Researcher: The target is a DUF2442 domain-containing protein from Chloroflexota. Its site combines hydrophobic side chains with acidic ones along and beside a strand, and the design is a 74-residue minibinder.

Target: MSEQRIFDAKLYRVSDFEIVADYTLRVKFNDGTERVIDFEPLLRGPVFGPLRDRALFAQVKLEANFGALEWPTGADIDPTILHDWPEHAPSIIERRREQFAVSVIGGGSA

Starting binder: SLEELEEEILKEMEKNERFIIMIEEMKIIMKRIKERGLKDKVSDLLREAKEYLKQGDYKKTKEVKKKIKEILEQ

How do they meet?

Modeller: The binder's second helix sets Ile21 against target Leu42, Phe48, Ile77 and Ile92, while its fourth helix brings lysines to target Glu70, Asp76 and Asp78. All structures and effects here are computed, not measured by experiment. Each mutant builds on the best so far, the working design.

Researcher: In the binder, loop residue Arg18 touches target Pro46 and Val47. Past Ile21, Glu25 hydrogen-bonds to the backbone of target Asp78, and Ile28 touches target Thr80 and His88. What's the verdict on Arg18Ile/Ile21Glu/Glu25Trp/Ile28His?

Modeller: Unfavorable: weaker predicted binding, with no reliable pose. Burying a charge at 21 may hurt, but the replacements can't be separated.

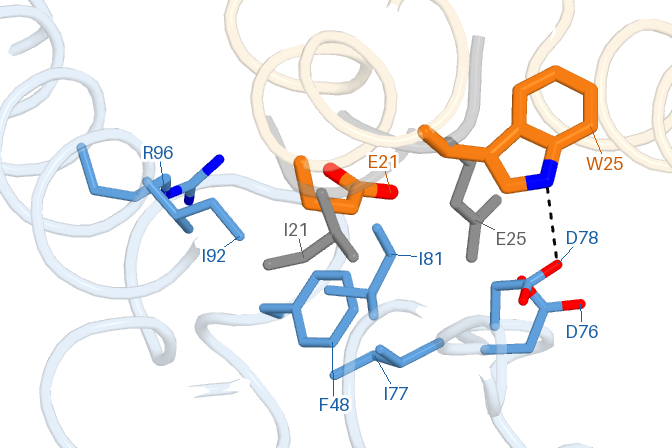
Ile21Glu and Glu25Trp near target Phe48 and Asp78, with old side chains gray, new ones orange and target residues blue. Throughout, dashed lines are the polar contacts of just the one model drawn; only those that persist from model to model count as bonds in the text.

Researcher: Phe19Trp/Ile21Asp/Ile23Ala/Glu25Pro changes 21 and 25 again, plus loop residue Phe19, without steady contacts, and Ile23, against target Arg95. True or false: it binds less well.

Modeller: True, as predicted, and its placement is uncertain. Aspartate may suit the hydrophobic patch poorly, and proline may disrupt the helix.

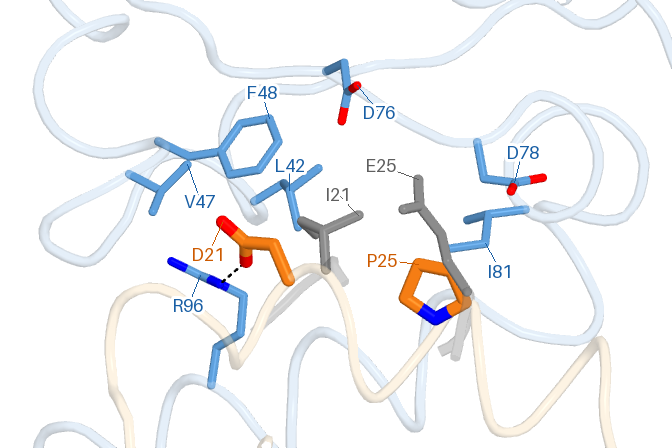
Ile21Asp and Glu25Pro near target Leu42, Phe48 and Asp78.

Researcher: Fourth-helix Lys69 touches target Phe66 and forms a salt bridge with Asp78. Is Lys69Arg a stronger binder?

Modeller: No, it is predicted to bind about as well, so lysine stays. Arginine keeps both contacts and adds backbone hydrogen bonds to target Tyr12 and Phe66, perhaps offset by repulsion from target Arg13.

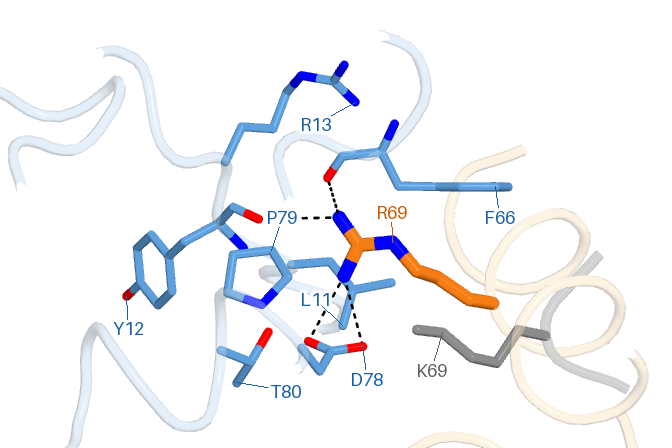
Lys69Arg near target Tyr12, Arg13, Phe66 and Asp78.

Researcher: Binder Glu25 sits near like charges, target Asp76 and Asp78. Would Glu25Arg make binding worse or better?

Modeller: Far worse, in the prediction, with no dependable pose. Glutamate's fit and hydrogen bond may matter more than the neighboring charges.

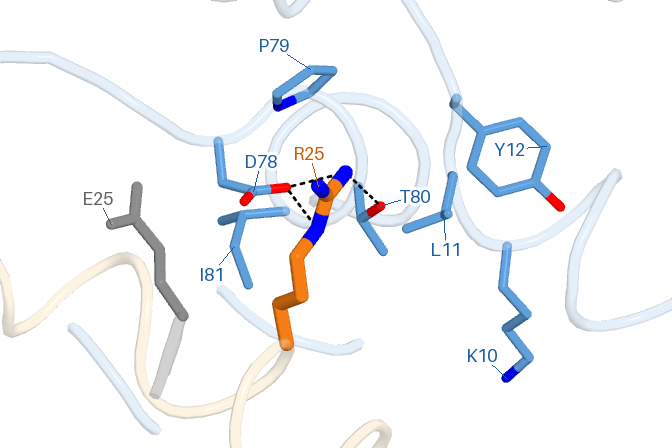
Glu25Arg near target Asp78, Thr80 and Ile81.

Researcher: Glu25 also rests against target Ile81. Does binding get worse or better with Glu25Asn?

Modeller: Worse is the expectation. Asparagine hydrogen-bonds to target Asp78 but loses the backbone bond and the Ile81 contact, possibly because it is shorter.

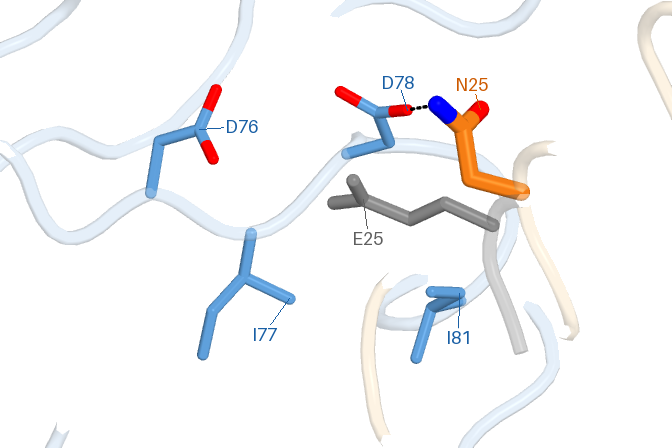
Glu25Asn near target Asp78 and Ile81.

Researcher: Fourth-helix Lys62 pairs with target Glu70, bonds to Gly74's backbone and touches Asp76. What does Lys62Tyr do to the complex?

Modeller: It is predicted to weaken it. No trustworthy pose emerges, but tyrosine cannot form that salt bridge, a plausible cost.

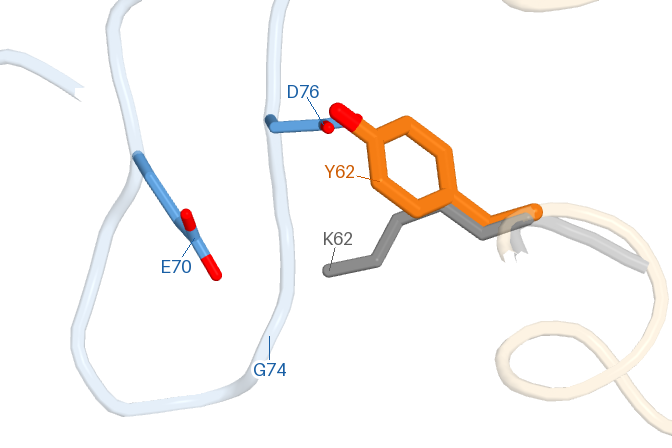
Lys62Tyr laid onto the earlier pose, near target Glu70, Gly74 and Asp76.

Researcher: Tyr58, on the same helix, lies against target Val47. What's the verdict on Tyr58Phe?

Modeller: Unfavorable: computed binding is weaker, and the pose is unclear. Only the hydroxyl is removed, suggesting that it does useful polar work.

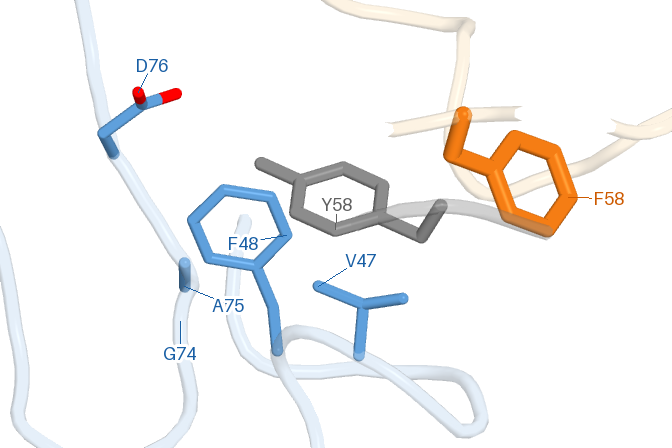
Tyr58Phe near target Val47, Ala75 and Asp76.

Researcher: Ile21Lys/Glu25Leu replaces the binder residues facing the hydrophobic patch and target Asp78. True or false: binding suffers.

Modeller: True, it is predicted to be far weaker, without a settled pose. Lysine may bury a charge, and leucine's side chain cannot hydrogen-bond; either could be responsible.

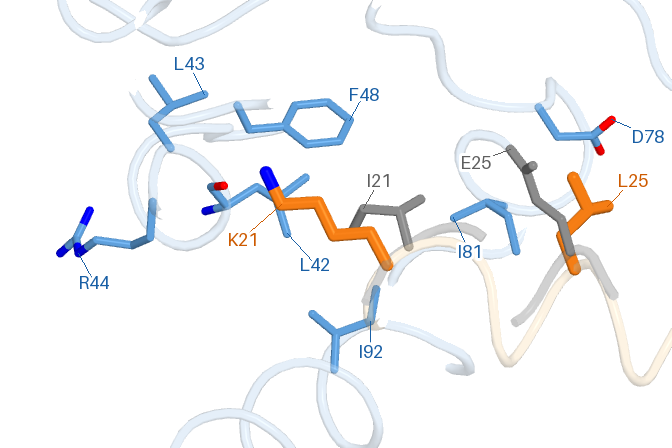
Ile21Lys/Glu25Leu laid onto the earlier pose, near target Leu42, Phe48 and Asp78.

Researcher: Is Glu25Tyr, replacing that glutamate against target Asp78 and Ile81, a stronger binder?

Modeller: No, it is modelled as weaker. The ring lies against target Asp78, Thr80 and Ile81, but that packing apparently doesn't make up for glutamate's polar fit.

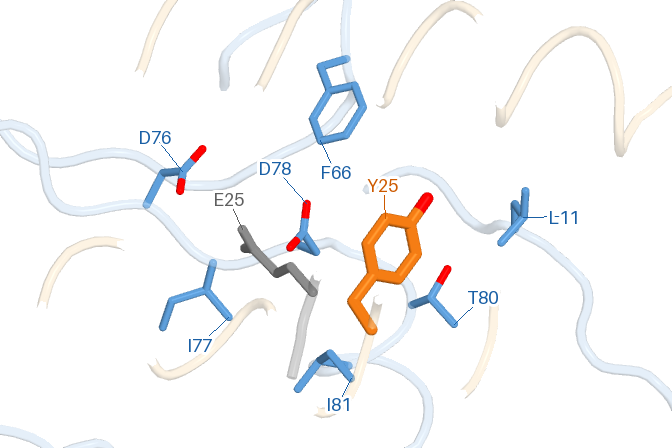
Glu25Tyr near target Asp78, Thr80 and Ile81.

Researcher: Second-helix Glu24 hydrogen-bonds to target His88 and Ser91, and fourth-helix Lys65 pairs with target Asp76. Would Glu24Ala/Lys65Tyr bind worse or better?

Modeller: Much worse, by prediction, and it cannot be placed reliably. Removing polar partners from both helices may explain this, though their shares are unknown.

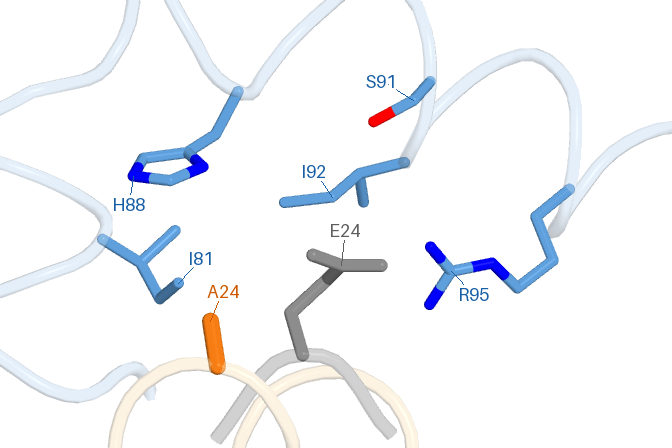
Glu24Ala near target His88, Ser91 and Ile92.

Researcher: Binder loop residue Glu17 pairs with target Arg96, and second-helix Arg32 bonds to target Lys10's backbone. Fourth-helix Tyr58 and Glu73 touch target Val47 and Phe66, respectively. Does binding get worse or better with Glu17Trp/Arg32Leu/Tyr58Ala/Glu73Ala?

Modeller: Far worse, the prediction says, with no clear pose. Losing Tyr58 is one suspect, since even phenylalanine falls short there.

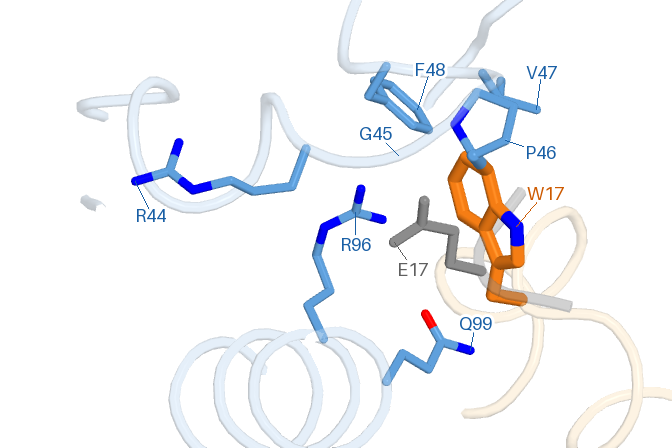
Glu17Trp near target Gly45, Pro46 and Arg96.

Researcher: First-helix Glu14 pairs with target Arg95, which binder Ile23 also touches. Binder Ile28 meets target Thr80 and His88, and Arg32 meets target Lys10. What does Glu14Tyr/Ile23Trp/Ile28Gln/Arg32Ile do to the complex?

Modeller: Nothing notable to its predicted strength, so it isn't kept. The pose shifts: Tyr14 touches target Arg95, Trp23 has no steady partner, Gln28 takes over the bond to target Lys10, and Ile32 lies along target Ala9 to Leu11. Gains and losses seem to cancel.

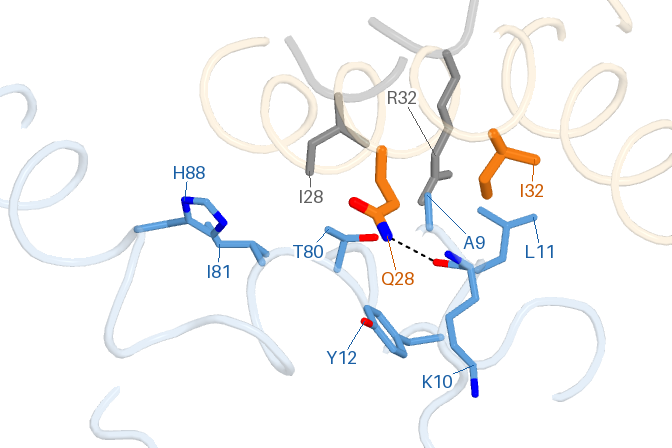
Ile28Gln and Arg32Ile near target Ala9, Lys10, Leu11 and Thr80.

Researcher: The binder's fourth-helix Lys66 leans on target Phe66. Is Lys66Tyr stronger?

Modeller: No, predicted binding is about the same, and the working design stands. Tyrosine keeps that contact and hydrogen-bonds to target Asp76, perhaps just compensating for the lost charge.

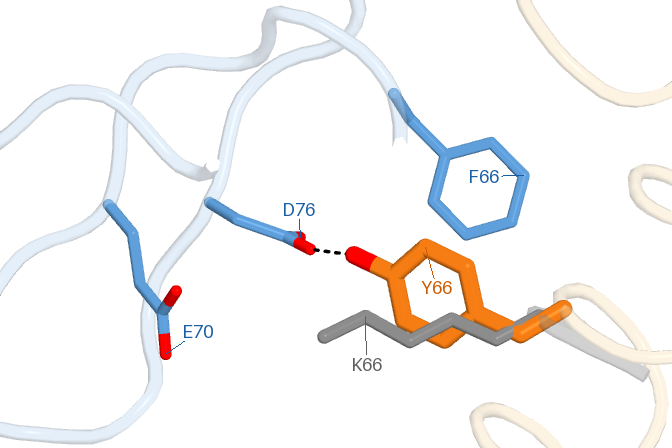
Lys66Tyr near target Phe66 and Asp76.

Researcher: Would Lys66Arg, at that same contact with target Phe66, make binding worse or better?

Modeller: Better, as computed, and it becomes the working design. Arginine touches target Glu63 and Phe66 and forms salt bridges with target Glu70 and Asp76. Its longer reach and broad charged tip probably let it engage both acids.

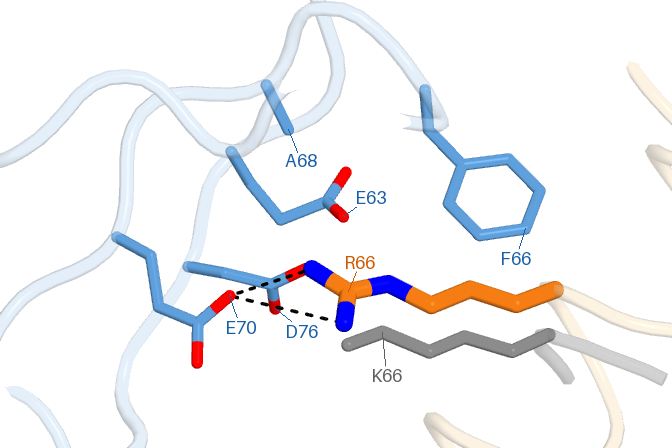
Lys66Arg near target Glu63, Phe66, Glu70 and Asp76.

Researcher: Binder Lys69 still touches target Phe66 and pairs with Asp78. What's the verdict on adding Lys69Leu?

Modeller: Unfavorable: far weaker predicted binding. Leucine loses both contacts and only grazes target Leu11. Since arginine is tolerated, this position probably needs a long, positive side chain.

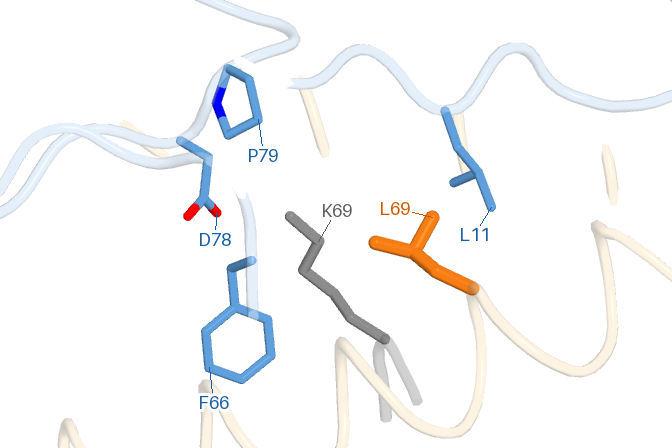
Lys69Leu near target Leu11, Phe66 and Asp78.

Researcher: Binder Glu17 now touches target Gly45 and Phe100 and pairs with Arg96, while binder Lys65 bridges target Asp76 and Asp78. True or false: Glu17Asp/Lys65Arg binds less well.

Modeller: False; it is predicted to bind better, and both replacements carry forward. Asp17 keeps target Arg96 and touches Pro46, while Arg65 pairs with target Asp76. Elsewhere, binder Arg32 gains a hydrogen bond to target Thr80, but Glu25 loses its backbone bond, so the contacts don't clearly explain the gain.

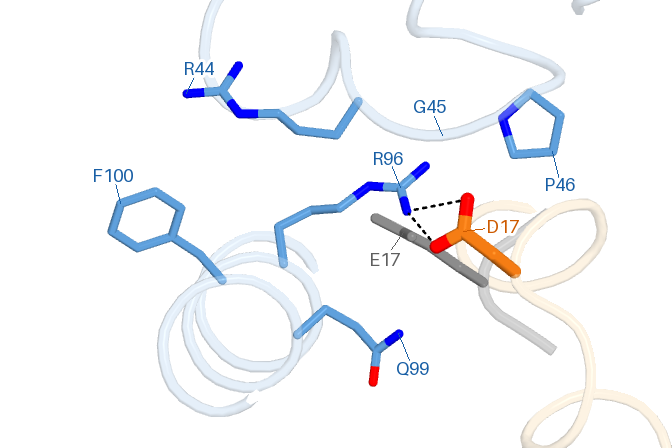
Glu17Asp near target Pro46 and Arg96.

Researcher: First-helix Met13 has no steady contact. Binder Ile21 now touches target Leu42, Phe48 and Arg96, Ile28 meets target Thr80 and His88, and the binder's fourth-helix Glu70 touches target Phe66. Is Met13Ala/Ile21Val/Ile28Val/Glu70Lys stronger?

Modeller: Yes, stronger by prediction, making it the working design. Val21 sits against target Leu42, Phe48 and Ile77, Val28 keeps target Thr80, Lys70 keeps target Phe66, and Ala13 has no steady partner. Binder Glu25 regains its backbone bond. The smaller valines may seat the helix better, but no replacement can be credited alone.

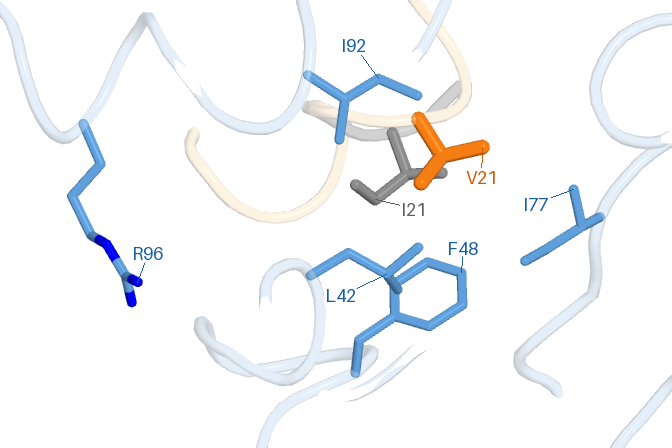
Ile21Val near target Leu42, Phe48 and Ile77.

Researcher: Which design is best overall?

Modeller: The one carrying Met13Ala/Glu17Asp/Ile21Val/Ile28Val/Lys65Arg/Lys66Arg/Glu70Lys, predicted to bind far better than the start, with a confidently modelled interface.

Final binder: SLEELEEEILKEAEKNDRFIVMIEEMKVIMKRIKERGLKDKVSDLLREAKEYLKQGDYKKTKEVRRKIKKILEQ

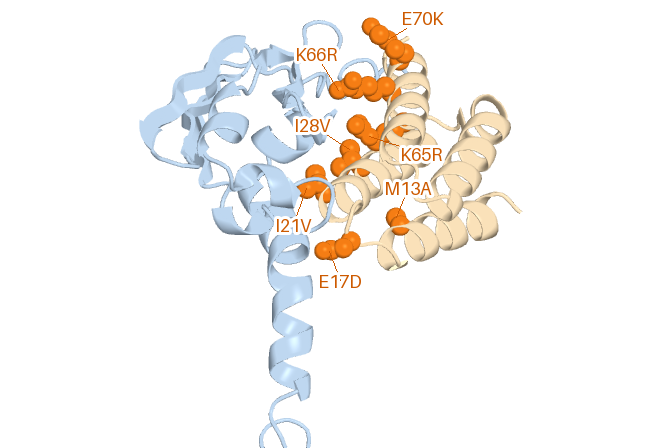
The final complex, with the target pale blue, the binder pale orange and side chains that differ from the start as orange spheres.

Researcher: What does this target want from a binder?

Modeller: On the binder's second helix, the predictions favor a branched hydrophobic residue at 21, against target Leu42, Phe48 and Ile77, and accept valine at 28. They favor glutamate at 25, by target Asp78's backbone, despite the nearby acids. Glu24, bonding to target His88, also looks worth keeping, though the evidence at 21, 24 and 28 comes only from combined replacements.

On the fourth helix, they favor Tyr58, which hydrogen-bonds to target Asp76 in the final model, and long, positive side chains at 62, 65, 66 and 69, particularly arginine at 66. These face target Glu70, Asp76 and Asp78, with 66 and 69 also resting on target Phe66.

They argue against replacing Glu25, removing Tyr58's hydroxyl, losing the charge at 62 or 69 and, less certainly, placing a charge at 21.